Substitutions in a nanobody against a Novosphingobium CXXCW motif protein

The starting design is a nanobody (VHH) that sets all three CDR loops against an aspartate-rich surface, made mostly of loops, on the PQQ-dependent catabolism-associated CXXCW motif protein from Novosphingobium.

Target sequence: MLALAAALILTGSCAPDAEPFDTEGYRSERYRAPVDRDPAPAQPITTGEAQALFRAGIAIWIDVLPAEGAYRDAQGRWHLAQVHQTIPRALWFPEVGRSNPEPALWRAFAARVADERRKRPSAAIVVFCRADCWMSWNAARRLARSGMTRVRWYADGIEDWHAKGGTLVDARPEPAPYRSTPKGE

Starting nanobody: QVQLVESGGGMVQPGGSLRLSCAASGFTVRSSHMHWVRRAPGKGPEWVSTIRSLSGSTYYADSVKGRFTISRDNAKNTLYLQMNSLKPEDTALYYCAKGAGFDYKNVGKFDYWGQGTQVTVSS

Backbone model:
Amino acid sequence: MLALAAALILTGSCAPDAEPFDTEGYRSERYRAPVDRDPAPAQPITTGEAQALFRAGIAIWIDVLPAEGAYRDAQGRWHLAQVHQTIPRALWFPEVGRSNPEPALWRAFAARVADERRKRPSAAIVVFCRADCWMSWNAARRLARSGMTRVRWYADGIEDWHAKGGTLVDARPEPAPYRSTPKGE
Amino acid sequence: QVQLVESGGGMVQPGGSLRLSCAASGFTVRSSHMHWVRRAPGKGPEWVSTIRSLSGSTYYADSVKGRFTISRDNAKNTLYLQMNSLKPEDTALYYCAKGAGFDYKNVGKFDYWGQGTQVTVSS
Repeated sequence: MLALAAALILTGSCAPDAEPFDTEGYRSERYRAPVDRDPAPAQPITTGEAQALFRAGIAIWIDVLPAEGAYRDAQGRWHLAQVHQTIPRALWFPEVGRSNPEPALWRAFAARVADERRKRPSAAIVVFCRADCWMSWNAARRLARSGMTRVRWYADGIEDWHAKGGTLVDARPEPAPYRSTPKGE
Repeated sequence: QVQLVESGGGMVQPGGSLRLSCAASGFTVRSSHMHWVRRAPGKGPEWVSTIRSLSGSTYYADSVKGRFTISRDNAKNTLYLQMNSLKPEDTALYYCAKGAGFDYKNVGKFDYWGQGTQVTVSS
């Protein structure tokens, strides 16, 4: 029997901290840690810019904050554990900002955003959650990479909106698909 | 290696102005939340101002709002604090800091600090 104590020192990688991104470039870890890059081709905006878009009425508002403690029933209806408040007129899609979102959920989300864009062709798409919530970074990037134009990432989110005088309203998630509709109805 | 080096402190009369600089190396200033914190004699650290990563949204303690302006020059990788209408109570050692997280007022969560630059407001 021969024991070889060869130390495997093949790590030439001196990359400080591995970035918490998956192989497709989406955030997957360290919730509420800042993202160190723009969600290209989507562009970041400040609270002041967000407030200007809101006052002018020229944006579609997409909240992707996770619904902690919530569940969906067989019909895709959400059952919330707590009240959620968000920017007025925002559409809330709690699970679409994950690194690997459920495909049917993502498709329904993307189809709804496309429908809203058709109704308001000139509007920006403003994607947000709360401060340092990378869910909004992921959703903004994925939308923009799919070809959606004028996608804005509102990084400062609900918390800064409220801190800088913005009104919040109670919200419920948009309906989620979970099963196909039975045929022949 | 992350390094933060403050400069621009000094002695100034009440009502005067100073501009602090923080030269950063080992990371990109735009990619991090950046902060100014001060420590007055005999007191603990007090959060002064934050500029957020990427978007550049700015925040200020109530005691400095309207008098101080945080900014950054991404090409020079430098953070600034413009201090106007200075008061004796602004006398402190001023630090720049790099931190993560949404609780930007909680100085205990900042990852890296400079050595500080002294500001003294005295007649």

Numbering runs sequentially along each chain and follows no antibody scheme. In CDR1, R30 forms a salt bridge with target D38, S31 hydrogen-bonds to the backbone of target D36, and H33 meets target P34 and D132. In CDR2, R52 pairs with target D132 and D156, L54 lies against target D36, R37 and W153, and S57, T58 and Y59 bond to target D156, K164 and D160, respectively. CDR3 rests F102 on target R32 and A131. Every structure and binding effect here comes from computation, not measurement.

1. What happens when Y59Q in CDR2 and F110Y in CDR3 are made in the starting design? Result: The predicted effect is positive. Y59 leaned on the target's helical residues D160 and K164, hydrogen-bonding only to D160. Glutamine, whose amide both donates and accepts hydrogen bonds, bonds to both. Position 110 makes no lasting contact either way, so Q59 is the likelier cause, though it is not tested alone. This variant becomes the running best.

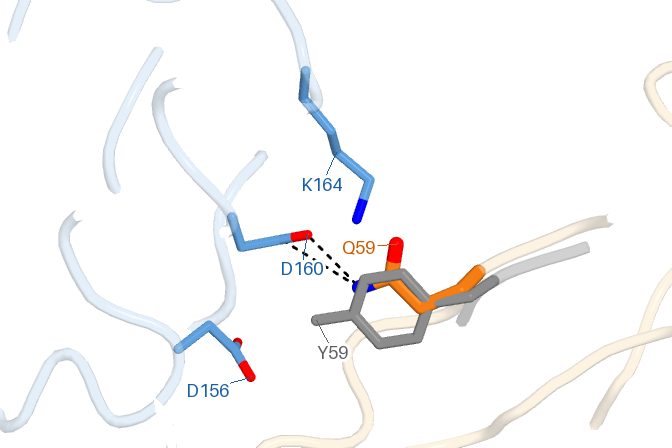
Y59Q, with the old side chain in gray, the new one in orange, and target D156, D160 and K164 in blue. Only one of the repeated predictions is pictured each time, with dashes for its possible hydrogen bonds; a bond that most other predictions lack is treated as absent in the text.

2. How does the running best respond to A100G and F102Y, both in CDR3? Result: The variant ranks about the same. Y102 keeps the ring contact with target R32 and A131 and the backbone hydrogen bond to target D132, though it no longer lies against that aspartate. G100 grazes target P34, whereas alanine had no consistent partner. Neither substitution is carried forward.

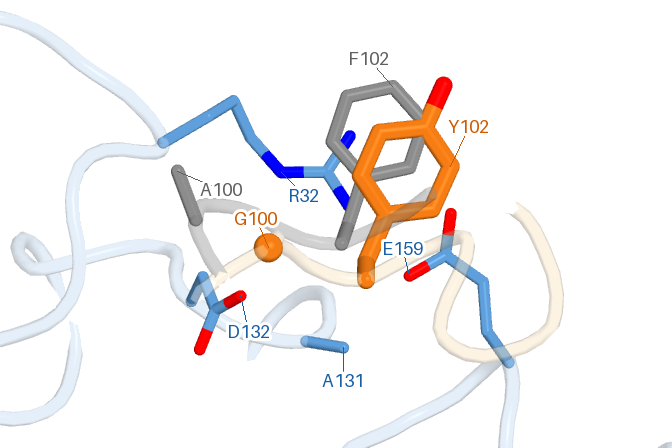
F102Y and A100G, shown with target R32, A131, D132 and E159.

3. What do S53P and L54P do in CDR2? Result: They are predicted to impair binding severely. S53 only brushed target P34 and V35, but L54 nestled against target D36, R37 and W153. The variant cannot be placed reliably on the target. Consecutive prolines may distort the loop as well as remove the leucine's contacts. The running best stands.

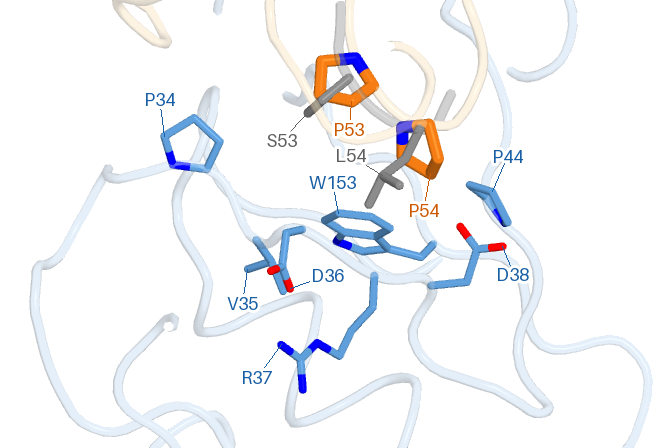
S53P and L54P laid onto the earlier design's pose, with target P34, V35, D36, R37 and W153.

4. What is the effect of F102Y alone? Result: Predicted binding is essentially unchanged. Tyrosine again covers target R32 and A131 and keeps the backbone bond to target D132, while giving up phenylalanine's packing there. Either ring seems to serve, with no net gain from the hydroxyl. F102 stays.

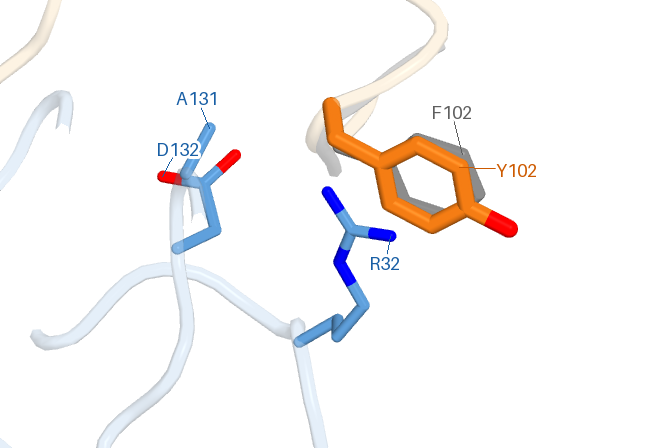
F102Y beside target R32, A131 and D132, with the old binder laid onto the new pose.

5. How do R52K and S57R in CDR2 fare? Result: The variant ranks far worse and is set aside. R52 formed salt bridges with target D132 and D156, while S57 bonded to target D156 and the backbone of target T47. No dependable arrangement emerges afterward. Lysine keeps the charge but may not span both carboxylates as arginine's broad tip does, and arginine may crowd position 57. Either could be responsible.

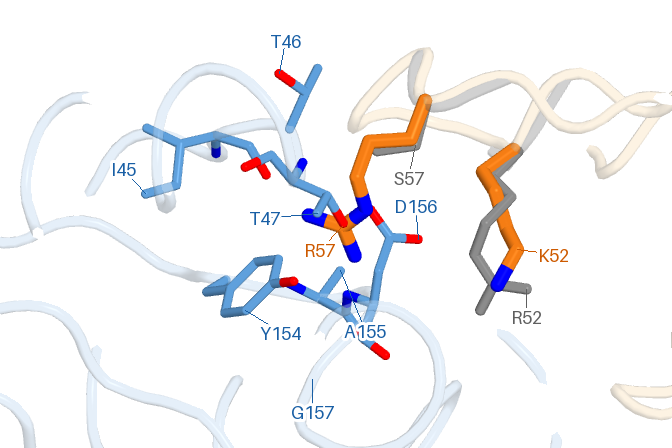
R52K and S57R laid onto the earlier design's pose, with target T46, T47, A155 and D156.

6. What follows from S57F in CDR2 with G101L in CDR3? Result: This is expected to be a much weaker binder, and its placement is uncertain. Phenylalanine lacks serine's hydroxyl for bonding to target T47 and D156. G101 skimmed target R32, P34 and D132, where a leucine may find no room. Both substitutions are dropped.

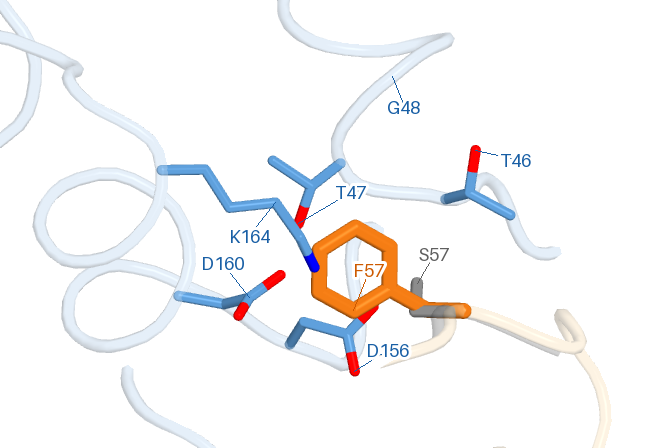
S57F laid onto the earlier design's pose, with target T47, D156, D160 and K164.

7. What does G101Y do on its own? Result: The predicted effect is strongly negative, with no trustworthy model of the complex. This isolates position 101. Glycine's light contact with target R32, P34 and D132 probably reflects a gap too narrow for a ring, or a backbone shape that larger residues resist. G101 is retained.

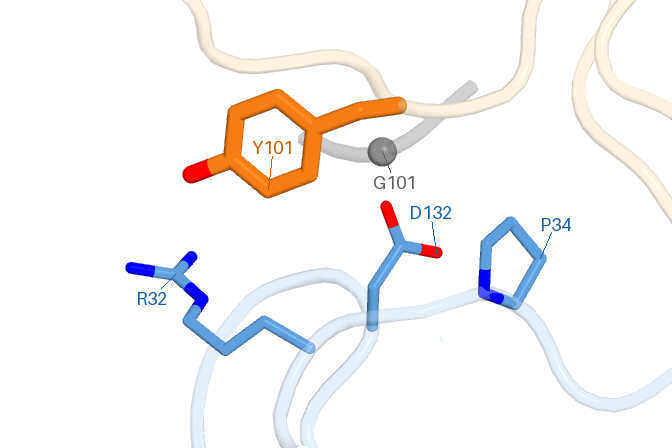
G101Y laid onto the earlier design's pose, with target R32, P34 and D132.

8. Where does a variant with L54Y in CDR2 and G101F in CDR3 rank? Result: It ranks far worse, and no binding mode is clear. Another ring at 101 could be enough to explain this, so whether tyrosine can replace leucine against target D36, R37 and W153 remains open. The running best is unchanged.

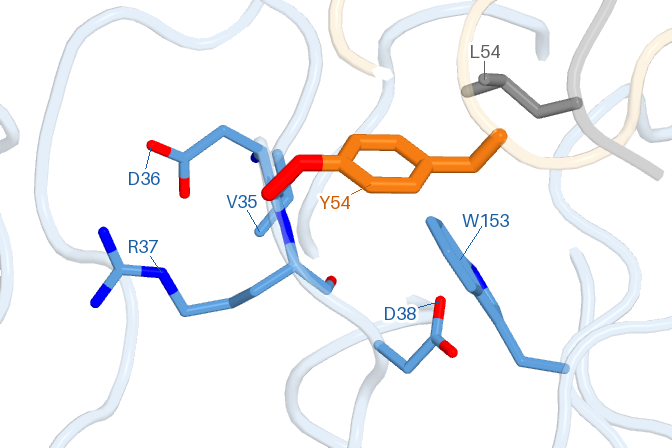
L54Y with target V35, D36, R37, D38 and W153.

9. What comes of S57T and Q59Y in CDR2? Result: The pair is predicted to impair binding. T57 bonds to and presses against target D156, but lacks serine's bond to the target T47 backbone. Y59 bonds to and rests on target D160, while the bonds to target K164 from both Q59 and the binder's T58 backbone disappear. Those lost bonds plausibly outweigh the added packing. Neither substitution is kept.

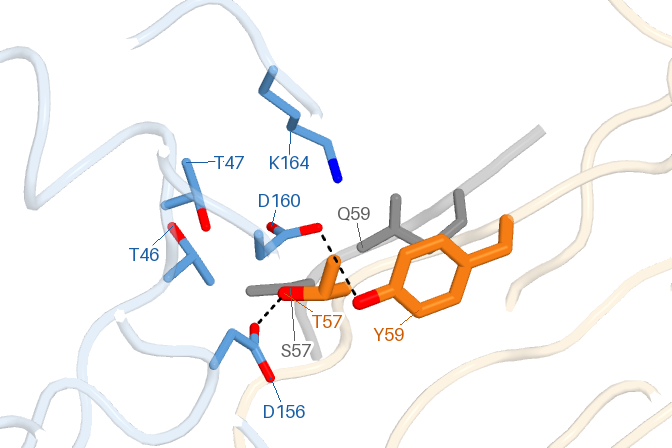
S57T and Q59Y with target T46, T47, D156, D160 and K164.

10. How does the single CDR2 substitution L54E affect the design? Result: A much weaker binder is expected, with no well-defined position on the target. Leucine offered a nonpolar surface to target D36, R37 and W153. Glutamate would probably bury a charge there, close to the acidic target residues D36 and D38. L54 stays.

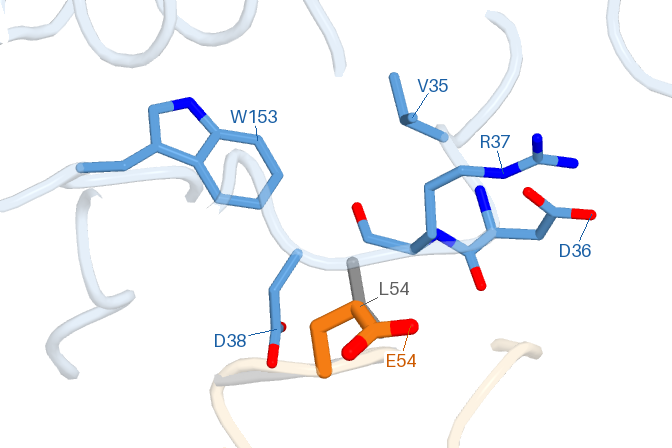
L54E laid onto the earlier design's pose, with target D36, R37, D38 and W153.

11. What about A100G alone in CDR3? Result: The variant ranks better and becomes the running best. Alanine had no persistent contact, and glycine only grazes target P34, so the contacts do not explain the gain. A freer backbone may help the loop settle, but any benefit seems to depend on context, since none appeared alongside F102Y in variant 2.

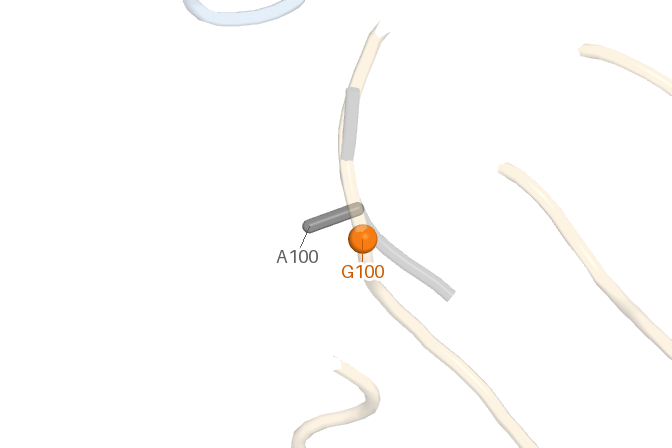
A100G, with no target residue near enough to be drawn.

12. With G100 in place, what do R52S and T58W do in CDR2? Result: Their predicted effect is strongly negative, and the complex cannot be modelled with confidence. Serine cannot replace R52's salt bridge to target D156. T58 bonded to target K164 through its backbone, which a bulky tryptophan might displace. As in variant 5, losing the arginine is a likely but unisolated cause. The running best holds.

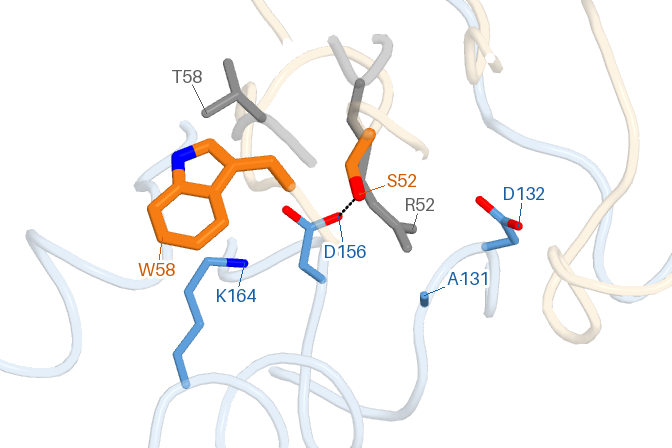
R52S and T58W with target A131, D132, D156 and K164.

13. How does S57T combine with Q59W in CDR2? Result: The pair is predicted to improve binding greatly. In the running best, S57 bonded to target D156 and Q59 to target D160. T57 and W59 preserve those bonds and add close contact, threonine with target D156 and tryptophan with both aspartates. T57 also bonds to the target T47 backbone. Nearby, binder R52 gains contact with target A155, and binder S55 trades a bond to target D156 for contact with target P44 and I45. The indole, offering a broad face and an NH donor, may explain the contrast with variant 9, although that variant also lacked G100. Both substitutions enter the new running best.

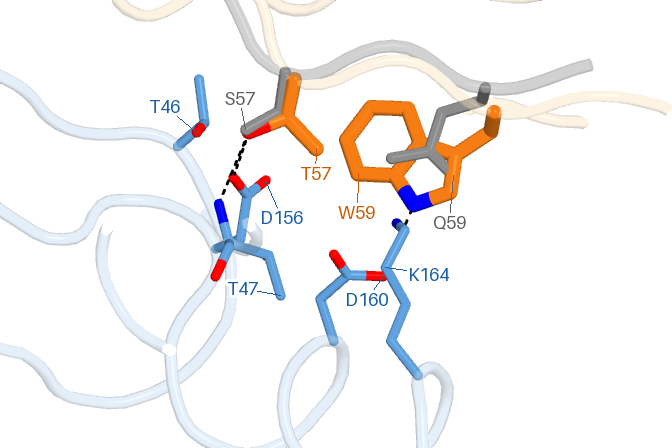
S57T and Q59W with target T46, T47, D156, D160 and K164.

14. What happens with T57D and W59Y at the same positions? Result: The variant ranks far worse. D57 gives up threonine's bonds to target T47 and D156 and forms a salt bridge with target K164, but sits near the like charge of target D160. Y59 keeps none of tryptophan's contacts. The nanobody shifts: its F27 and S31 find new contacts, while S31 loses its bond to target D36 and R52 its salt bridge to target D132. Repulsion and lost packing may both contribute. T57 and W59 remain.

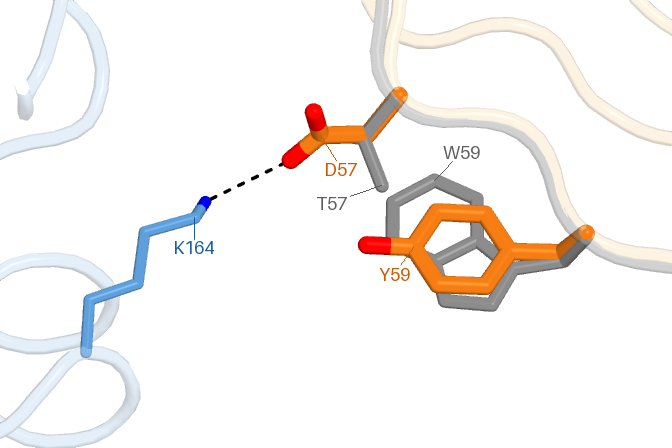
T57D and W59Y near target K164, with the old binder laid onto the new pose.

15. What is the effect of R30Y in CDR1 with L54W in CDR2? Result: The variant is expected to be a far weaker binder, and where it sits is unresolved. Tyrosine cannot reproduce R30's salt bridge with target D38, and tryptophan may be too large for leucine's place against target D36, R37 and W153. The two effects cannot be separated, and neither substitution is adopted.

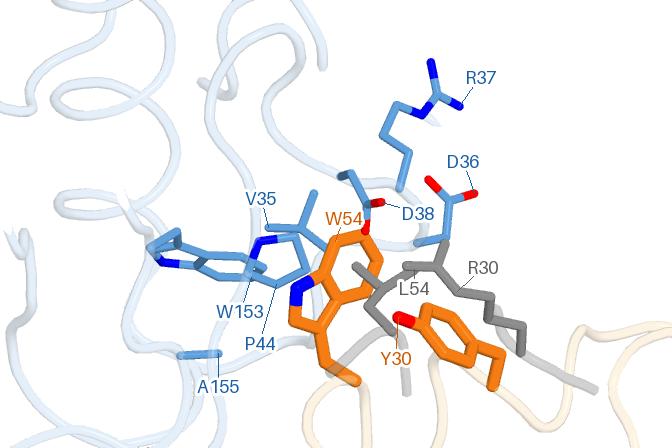
R30Y and L54W with target D36, R37, D38 and W153.

The best design overall is variant 13, which carries S57T, Y59W, A100G and F110Y relative to the start. It ranks far better than the starting design, and its interface is predicted with confidence.

Final nanobody: QVQLVESGGGMVQPGGSLRLSCAASGFTVRSSHMHWVRRAPGKGPEWVSTIRSLSGTTWYADSVKGRFTISRDNAKNTLYLQMNSLKPEDTALYYCAKGGGFDYKNVGKYDYWGQGTQVTVSS

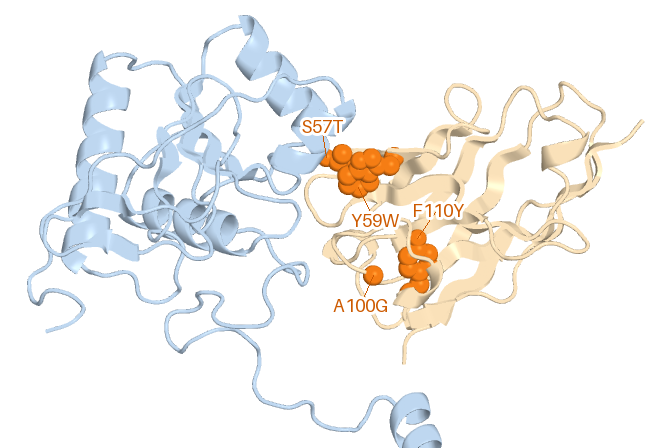
The whole final complex, with the target in pale blue, the binder in pale orange, and side chains that differ from the start as orange spheres.

Against this target, the predictions favor a binder that meets the aspartates with well-placed arginines and hydrogen-bond donors. CDR2 carries much of the interface: R52 spans target D132 and D156, the nonpolar L54 lies by target W153, and S55 rests along target P44 to T46. The best-ranked pairing at 57 and 59 is a small hydroxyl-bearing threonine with tryptophan, covering target D156 and D160. CDR1 supplies R30, S31 and H33 for target D38, D36 and D132, respectively. In CDR3, the predictions favor glycine at 101 and, alongside F102, at 100. Phenylalanine or tyrosine at 102 can cover target R32 and A131.

The clearest things to avoid are glutamate at 54 and a bulky side chain such as tyrosine at 101, each disfavored in a single substitution. Paired substitutions argue less directly against replacing R30 or R52, putting prolines at 53 and 54 or large rings at 54, and placing a large or charged side chain at 57.